The target is cyanate hydratase from Kickxellaceae, and the binder is a small helical protein. The surface it covers is mostly greasy and uneven: prolines, a methionine and an exposed tryptophan, with arginines supplying positive charge at one side. Every structure and every verdict on binding here is computed by a model; nothing has been measured.

Target sequence: MSANELLPPACTRLLHEKSRRKLTFSQIAKHLSHDEVWTAALFYGRATPTLKDIQLLADLLNLSAEALEEDFRMAGPPLREVSISGGTDPVVHPFHEAIGLYGPALRSVIVEKFGDGAVCAPSIKVRVEKIPRGKTNDVRLTLDAAYMPYQSW

Starting binder sequence: SDDDDEETLAEILRYIRKIERILDEIGELVEALGDPSFEEYFNIWPSIFKRFKRKLDSIDRSELRKALQLFELLYDNLDIMYEYYEAYAEFDDQ

Predicted structure:
Amino acid sequence: MSANELLPPACTRLLHEKSRRKLTFSQIAKHLSHDEVWTAALFYGRATPTLKDIQLLADLLNLSAEALEEDFRMAGPPLREVSISGGTDPVVHPFHEAIGLYGPALRSVIVEKFGDGAVCAPSIKVRVEKIPRGKTNDVRLTLDAAYMPYQSW
Amino acid sequence: SDDDDEETLAEILRYIRKIERILDEIGELVEALGDPSFEEYFNIWPSIFKRFKRKLDSIDRSELRKALQLFELLYDNLDIMYEYYEAYAEFDDQ
């Protein structure tokens, strides 16, 4: 199943208005004072808006804040282990595979640098950037996260 | 100096109370959400706190400032977590 076929009504409405108004996620994120990828996640049902976020979206997209709020409330918060439709998507799946492939190495290097500990999952910030390479651009995906060491004294 | 050590210990105890409170608050939010994956992940954090409290019982005075930094860091991580989960609860209260 595609992610679009599983979207809550609020998200379908948001994506429709974004498309109709020809807005980018960068433009919307600026209006909300949020990160671009987090904002995209909101439109795809993978982030939880505050009431302020809802009000700003409603104003920007000329939607009823009350109706949008109700739609998000009915959808509930995103589950952390959401099944990703299109697990072979050529854009996203290779990054998912890289985490699996490099998992033990990532853990070892993180533990070497920081000590054994835990990542604060909700703290993860995601960015996407173009990296010039000759006539083309590479994709840089960056994840920043807060870390809590288990032992340091 | 002894005065500095007492002030550091007092600050640690204040953070312990803050951490106890915020852990209770996050625990309530996690229970209300009913998501087993949230609950499993969350349970790591009370365990860290319990370990830190046990280490404090035998702490050398020269380690007090480092312990304070760790309790502060623990609280800071929990505060990020609380803000994330609270957003849903505010929404649900409407």
């Amino acid at each position: 199943m595609s992610a679009n076929e599983l979207l809550p009504p609020a998200c379908t409405r948001l994506l429709h208005e974004k498309s109709r108004r020809k807005l980018t996620f960068s433009q919307i994120a600026k209006h909300l004072s949020h990160d671009e990828v987090w904002t995209a996640a909101l439109f795809y049902g993978r982030a939880t808006p505050t009431l302020k976020d809802i009000q700003l979206l409603a104003d920007l997209l000329n939607l009823s804040a009350e109706a949008l709020e109700e739609d998000f409330r009915m959808a509930g918060p995103p589950l952390r282990e959401v099944s990703i439709s299109g697990g072979t998507d050529p854009v996203v799946h290779p990054f998912h595979e890289a985490i699996g492939l490099y998992g033990p190495a990532l853990r070892s290097v993180i533990v070497e640098k920081f000590g054994d500990g835990a990542v604060c999952a909700p703290s993860i910030k995601v960015r996407v950037e173009k990296i010039p390479r000759g006539k083309t651009n590479d994709v840089r995906l960056t994840l920043d996260a807060a870390y809590m060491p288990y032992q340091s004294w | 100096s002894d005065d500095d050590d007492e002030e550091t210990l007092a600050e640690i105890l204040r953070y312990i109370r803050k951490i106890e409170r915020i852990l209770d608050e996050i625990g309530e939010l996690v229970e209300a959400l009913g998501d087993p994956s949230f609950e499993e992940y969350f349970n790591i954090w009370p365990s860290i706190f319990k370990r830190f409290k046990r280490k404090l019982d035998s702490i050398d005075r020269s380690e007090l400032r480092k312990a304070l930094q760790l309790f502060e860091l623990l609280y800071d991580n929990l505060d990020i977590m609380y803000e994330y989960y609270e957003a849903y609860a505010e929404f649900d209260d409407q």

Two binder helices do most of the work. Helix 2 includes Tyr41, Phe52 and Lys55; helix 3 includes Leu70, Ile80, Tyr84 and Phe91. Together they reach from the target's Trp153 past Met148 and Pro122 to Arg80, Pro77 and Arg73. Each mutant below is made from the running best, the most favorably predicted design so far, and replaces it only if predicted to bind better.

## Ala87Leu

Binder residue Ala87, in helix 3, only grazes the target's Thr48, Pro49 and Thr50. Characterise the binding outcome of Ala87Leu.

Predicted binding is essentially unchanged, so the starting design remains the running best. Leu87 packs against Thr48, but Phe91 nearby loses Leu51 while gaining Gly76 and Pro77. The larger side chain probably trades contacts here rather than simply adding them.

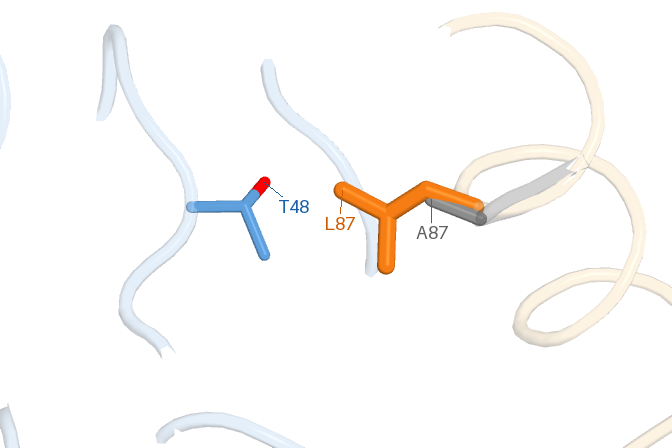
Ala87Leu, with the old binder laid onto the new pose: old side chain gray, new one orange, and the target's Thr48 blue. Only one of the repeated predictions is pictured each time, with dashes for its possible hydrogen bonds; the text counts only contacts that most of the models share.

## Phe52Tyr, Tyr88Glu and Gln94Asn

In the binder, Phe52 packs on the target's Met148, Tyr150 and Trp153, Tyr88 on Gly76 and Pro77, and Gln94 lightly touches Arg73. Choose one label for the three mutations together: beneficial, detrimental or neutral.

Beneficial, by prediction, and all three are carried forward. Tyr52 keeps Met148 and Trp153 and adds a side-chain hydrogen bond to the backbone of Pro149. Glu88 forms a salt bridge with Arg80, and Asn94 packs on Arg73. Polar and charged partners plausibly help, but this mutant cannot divide the credit.

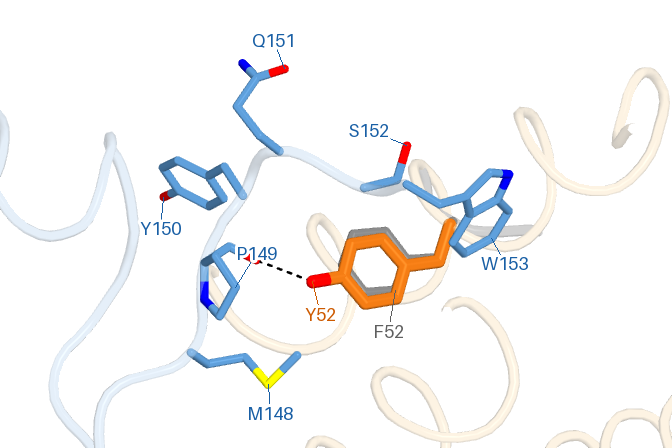
Phe52Tyr, shown with the target's Met148, Pro149, Tyr150, Gln151, Ser152 and Trp153.

## Phe38Val and Tyr41Asp

Both positions lie in helix 2. Phe38 grazes the target's Arg80; Tyr41 packs on Ala121 and hydrogen-bonds to the backbone of Val119 and Ala121. Will Phe38Val with Tyr41Asp let the binder engage the target more strongly?

Yes, more strongly, according to the model, and the pair joins the running best. Val38 now packs on Arg80, and Asp41 keeps Ala121 but not the hydrogen bonds. Binder residue Asp35 also gains a salt bridge with Arg80. That charge pairing may contribute, though the contacts do not fully explain a gain that comes with lost hydrogen bonds.

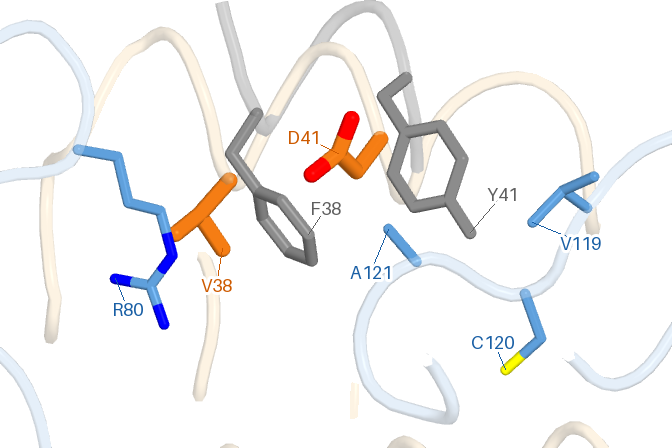
Tyr41Asp and Phe38Val, shown with the target's Arg80, Val119, Cys120 and Ala121.

## Phe91Lys

Near the end of helix 3, the binder's Phe91 packs among the target's Thr48, Ile54, Phe72 and Arg73. Should Phe91Lys go into the affinity-maturation round?

No; it is predicted to weaken binding, and Phe91 stays. Lys91 keeps Arg73 and reaches Gly76, but loses Thr48, Ile54 and Phe72. A likely reason is that a positive charge replaces a greasy ring in a greasy pocket, and beside an arginine.

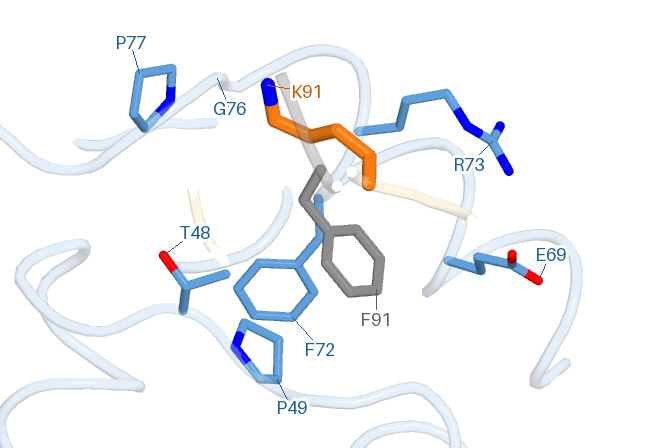
Phe91Lys, shown with the target's Thr48, Pro49, Glu69, Phe72, Arg73, Gly76 and Pro77.

## Lys55Arg

Lys55, in helix 2 of the binder, packs on the target's Trp153 and hydrogen-bonds to its backbone. Characterise the binding outcome of Lys55Arg.

Binding is predicted to be unchanged, and the running best keeps lysine. Arg55 makes the same packing and the same hydrogen bond. Both side chains are long and positively charged, which probably makes them interchangeable here.

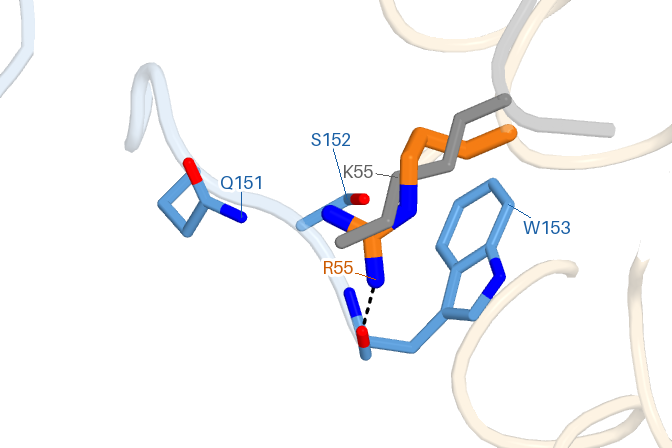
Lys55Arg, shown with the target's Gln151, Ser152 and Trp153.

## Ser37Gln, Leu73Phe and Asp93Tyr

In the binder, Ser37 packs on the target's Arg80, Leu73 on Met148, and Asp93 on Arg73. Choose one label for the combined mutations: beneficial, detrimental or neutral.

Detrimental, the model predicts, so none is kept. Gln37 and Phe73 hold their old contacts, and Tyr93 even gains a hydrogen bond to Thr48 and packing on Thr48, Gly76 and Pro77. Elsewhere, Leu33 loses Pro77 and Asp41 loses Ala121. The contacts do not show which mutation is at fault, only that local gains need not improve the whole.

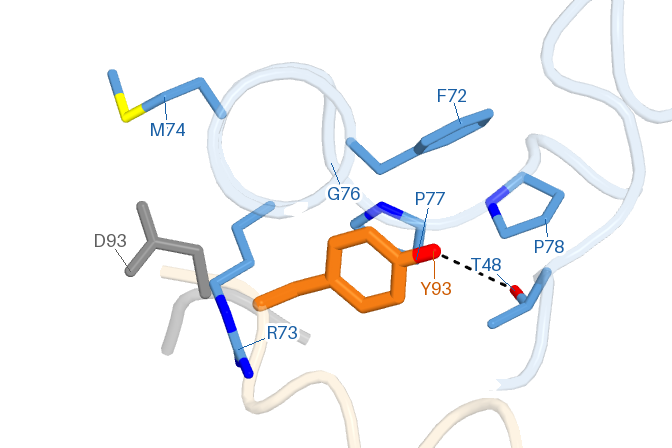
Asp93Tyr, shown with the target's Thr48, Phe72, Arg73, Met74, Gly76, Pro77 and Pro78.

## Arg65Glu

Arg65 sits in helix 3 of the binder but makes no lasting contact with the target. Will Arg65Glu let the binder engage the target more strongly?

No, about as strongly, by prediction; the running best is unchanged. Glu65 does not touch the target either, which likely explains why reversing its charge matters so little. Asp35 loses its salt bridge with Arg80 in this model, at no predicted cost.

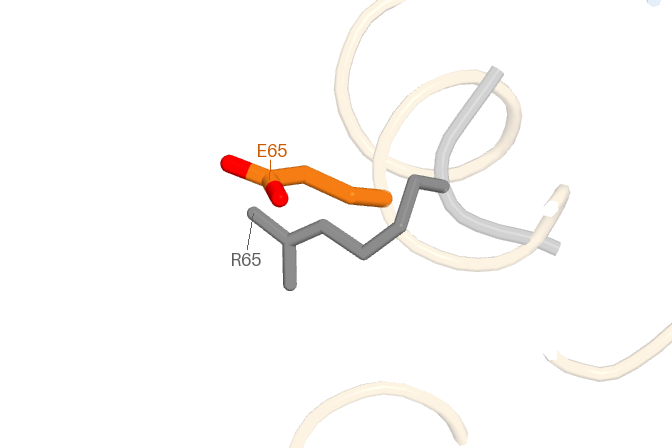
Arg65Glu, with no target residue close enough to be drawn.

## Tyr84Phe

The binder's Tyr84, in helix 3, packs on the target's Pro122. Should Tyr84Phe go into the affinity-maturation round?

Optional; predicted binding seems unaffected, and tyrosine stays. Phe84 packs on Pro122 just as before. The aromatic ring probably matters more than the hydroxyl, which had no modelled hydrogen bond to the target.

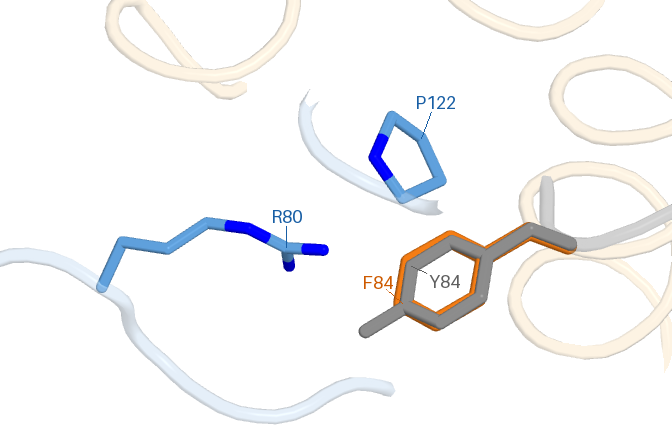
Tyr84Phe, shown with the target's Arg80 and Pro122.

## Ile80Phe

One helical turn earlier, the binder's Ile80 packs on the target's Pro122 and Ser123. Characterise the binding outcome of Ile80Phe.

Impaired binding, the model predicts, so isoleucine is retained. Phe80 touches the same two residues, while Tyr52, away in helix 2, loses Ser152. The contact list explains little; the ring may simply be too bulky for this spot.

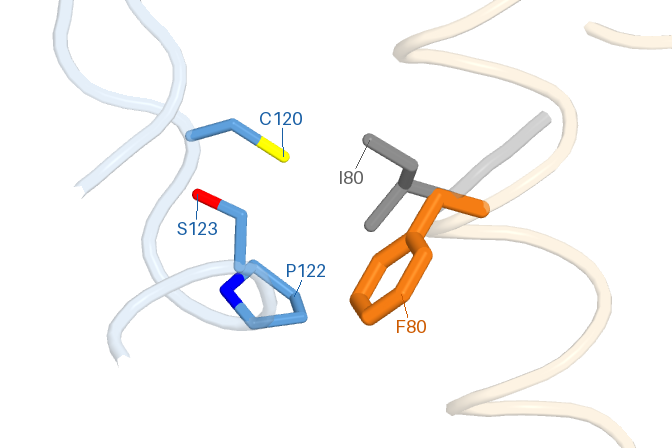
Ile80Phe, shown with the target's Cys120, Pro122 and Ser123.

## Asp41Ala, Ile44Leu and Glu90Asp

In the binder, Asp41 packs on the target's Ala121, Ile44 packs on Tyr150, and Glu90 hydrogen-bonds to Arg73 through its own backbone. Choose one label for this trio: beneficial, detrimental or neutral.

Detrimental, by prediction, and the trio is dropped. Ala41 has no steady contact, Leu44 only skims Ala118 and Tyr150, and Asp90 loses the backbone hydrogen bond. Weaker contact at all three sites fits the result, but the blame cannot be assigned.

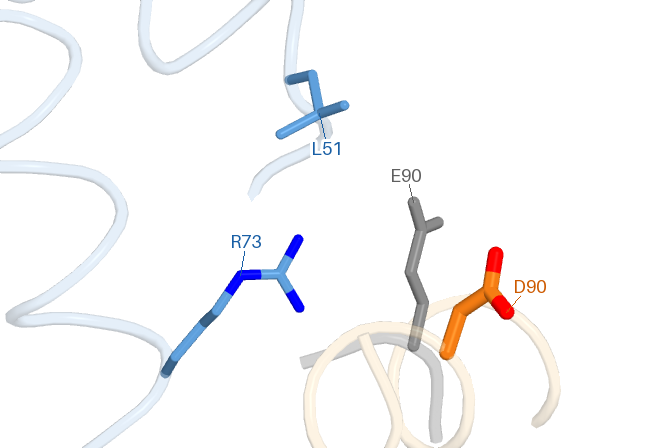
Glu90Asp, shown with the target's Leu51 and Arg73.

## Glu90Trp

The binder's Glu90 again, this time alone, with its backbone hydrogen bond to the target's Arg73. Will Glu90Trp let the binder engage the target more strongly?

No, about as strongly, the model suggests, so glutamate stays. Trp90 keeps the backbone hydrogen bond and adds packing on Leu51. The bond does not use the side chain, which may be why so drastic a swap is tolerated.

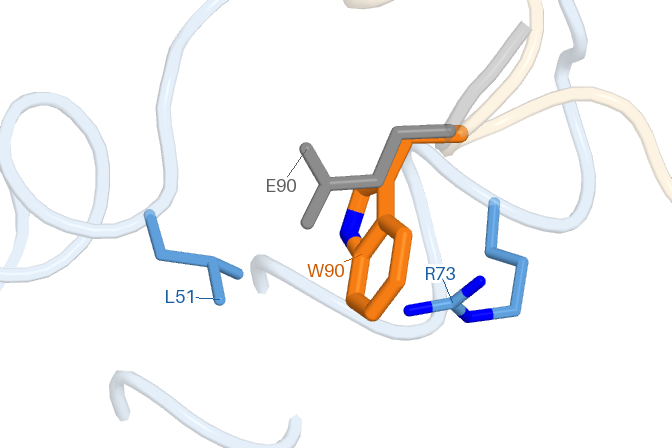
Glu90Trp, shown with the target's Leu51 and Arg73.

## Val38Ser, Leu70Glu and Glu90Leu

In the binder, Val38 packs on the target's Arg80, Leu70 packs on Pro149, Ser152 and Trp153, and Glu90 makes its backbone hydrogen bond to Arg73. Should this triple mutant go into the affinity-maturation round?

No; it is predicted to undermine binding severely, and the running best stands. The model no longer places the binder with any confidence, so new contacts cannot be read. Putting a charge at Leu70, against the target's tryptophan, is a plausible cause, but it is not tested alone.

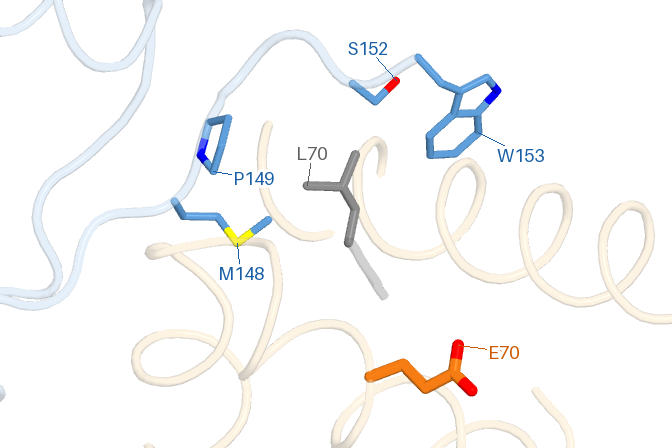
Leu70Glu, with the variant laid onto the earlier design's pose, beside the target's Met148, Pro149, Ser152 and Trp153.

## Lys55Pro and Ala67Asp

Both binder residues face the target's Trp153: Lys55 packs on it and hydrogen-bonds to its backbone, and Ala67 packs on it from helix 3. Characterise the binding outcome of Lys55Pro with Ala67Asp.

Badly impaired binding, by prediction; neither mutation is kept. Both new residues lose steady contact with the target, and Ile48 loses Met148. Proline disfavors the middle of a helix and cannot replace lysine's hydrogen bond, while aspartate brings charge to a greasy contact. Either could be responsible.

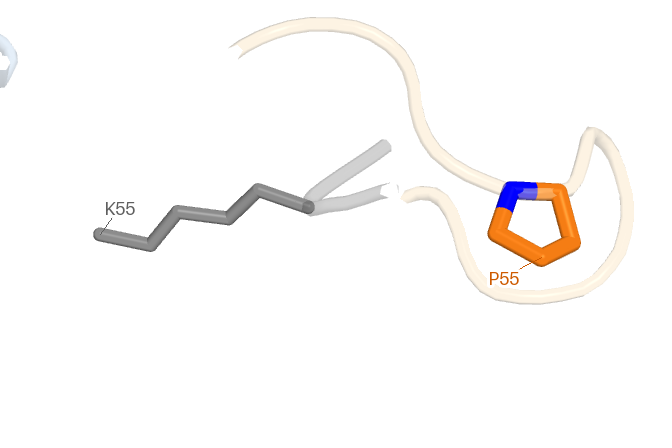
Lys55Pro, with the old binder laid onto the new pose and no target residue close enough to be drawn.

## Glu88Val

The binder's Glu88 packs on the target's Pro77 and Pro78 and forms a salt bridge with Arg80. Choose one label for Glu88Val: beneficial, detrimental or neutral.

Detrimental, the model predicts, and glutamate remains. Val88 packs on Thr48 and Pro77 but loses Pro78 and the salt bridge. Losing the negative charge opposite Arg80 is the likeliest reason.

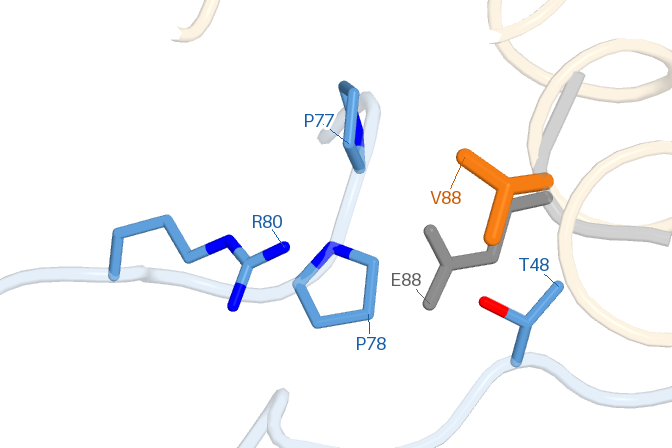
Glu88Val, shown with the target's Thr48, Pro77, Pro78 and Arg80.

## Ile80Val, Tyr84Ser and Tyr85Asn

All three binder residues pack on the target's Pro122 from helix 3, and Ile80 also touches Ser123. Will these mutations together let the binder engage the target more strongly?

No, far less strongly, by prediction, so the running best is unchanged. Val80 keeps both contacts, but Ser84 and Asn85 barely reach the target. Swapping two aromatic rings for small polar groups probably strips cover from the proline, though the three effects are not separated.

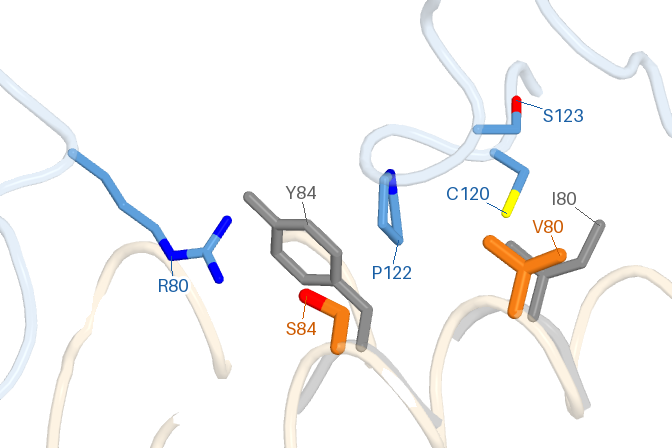
Ile80Val and Tyr84Ser, shown with the target's Arg80, Cys120, Pro122 and Ser123.

## Ala87Leu, on the current background

The first mutation returns, now on a binder carrying Val38, Asp41, Tyr52, Glu88 and Asn94. Ala87 still only grazes the target's Thr48. Should Ala87Leu go into the affinity-maturation round?

Yes; it is now predicted to improve binding, and it is carried forward. Leu87 packs on Thr48, Pro49 and Thr50, a fuller greasy contact than in the first attempt, which may account for the difference. Asp35 again loses its salt bridge with Arg80, without spoiling the gain.

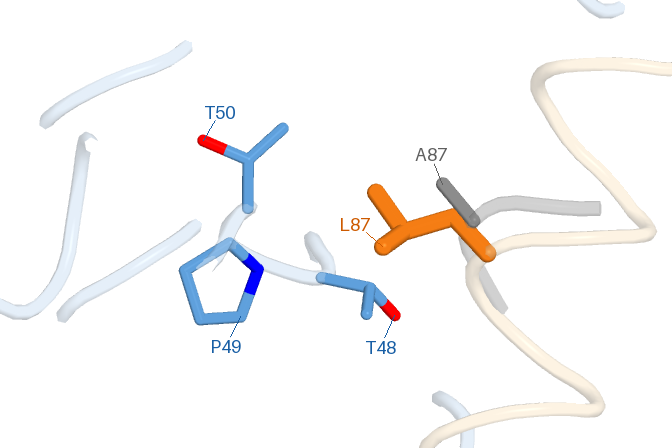
Ala87Leu, shown with the target's Thr48, Pro49 and Thr50.

## Ile48Val and Lys55Arg

In helix 2 of the binder, Ile48 packs on the target's Met148 and Tyr150, while Lys55 packs on Trp153 and hydrogen-bonds to its backbone. Characterise the binding outcome of Ile48Val with Lys55Arg.

Impaired binding, by prediction; the running best keeps both original residues. Arg55 preserves its contacts, but Val48 loses Met148. Since Lys55Arg alone appeared neutral earlier, the smaller side chain at 48 is the likelier cause, although the background has since changed.

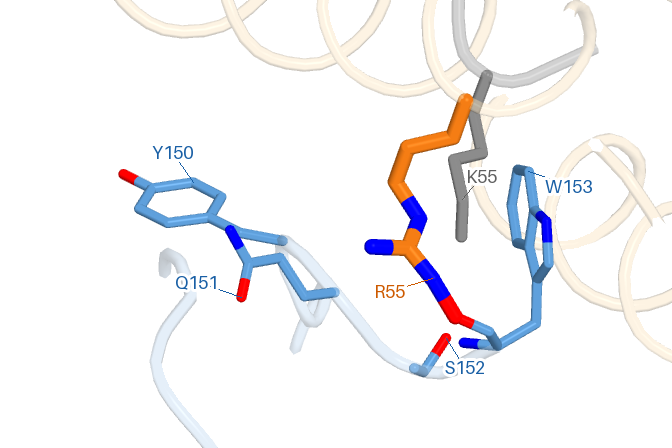
Lys55Arg, shown with the target's Tyr150, Gln151, Ser152 and Trp153.

## What this target wants

The overall best is the running best after Ala87Leu, carrying Phe38Val, Tyr41Asp, Phe52Tyr, Ala87Leu, Tyr88Glu and Gln94Asn. It is predicted to bind far better than the start.

Final binder sequence: SDDDDEETLAEILRYIRKIERILDEIGELVEALGDPSVEEDFNIWPSIFKRYKRKLDSIDRSELRKALQLFELLYDNLDIMYEYYELEAEFDDN

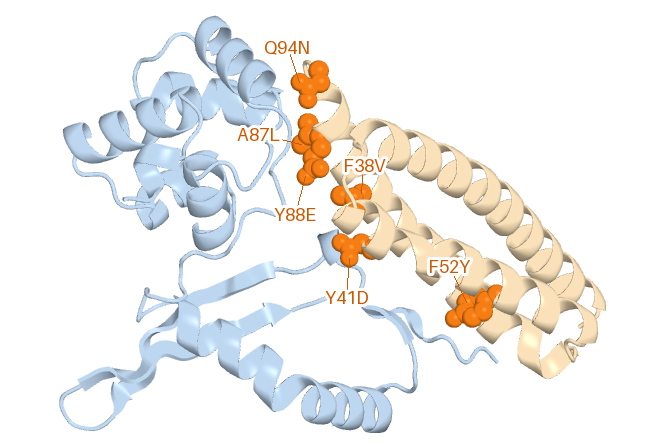
The whole final complex, target pale blue and binder pale orange, with the side chains that differ from the start as orange spheres.

Around the target's Trp153 and Met148, the predictions favor a long, positively charged residue at binder position 55 and, less certainly, isoleucine at 48. Leucine at 70 and alanine at 67 pack well there; acids at either site appear only in failing combinations. Tyrosine at 52 arrives in a successful group, so its own share is unknown.

At Pro122, they favor isoleucine at 80 over phenylalanine, and an aromatic ring at 84, with or without its hydroxyl. Facing Arg80, glutamate at 88 is preferred to valine, whereas the salt bridge from Asp35 looks dispensable. Toward Thr48 and Phe72, phenylalanine at 91 is preferred to lysine, and leucine at 87 helps on the final background. Position 90 tolerates tryptophan, which keeps the backbone hydrogen bond to Arg73.

What to avoid, on these predictions, is positive charge in the greasy pocket at 91, the loss of negative charge at 88, and, more tentatively, proline within helix 2 or small polar residues over Pro122.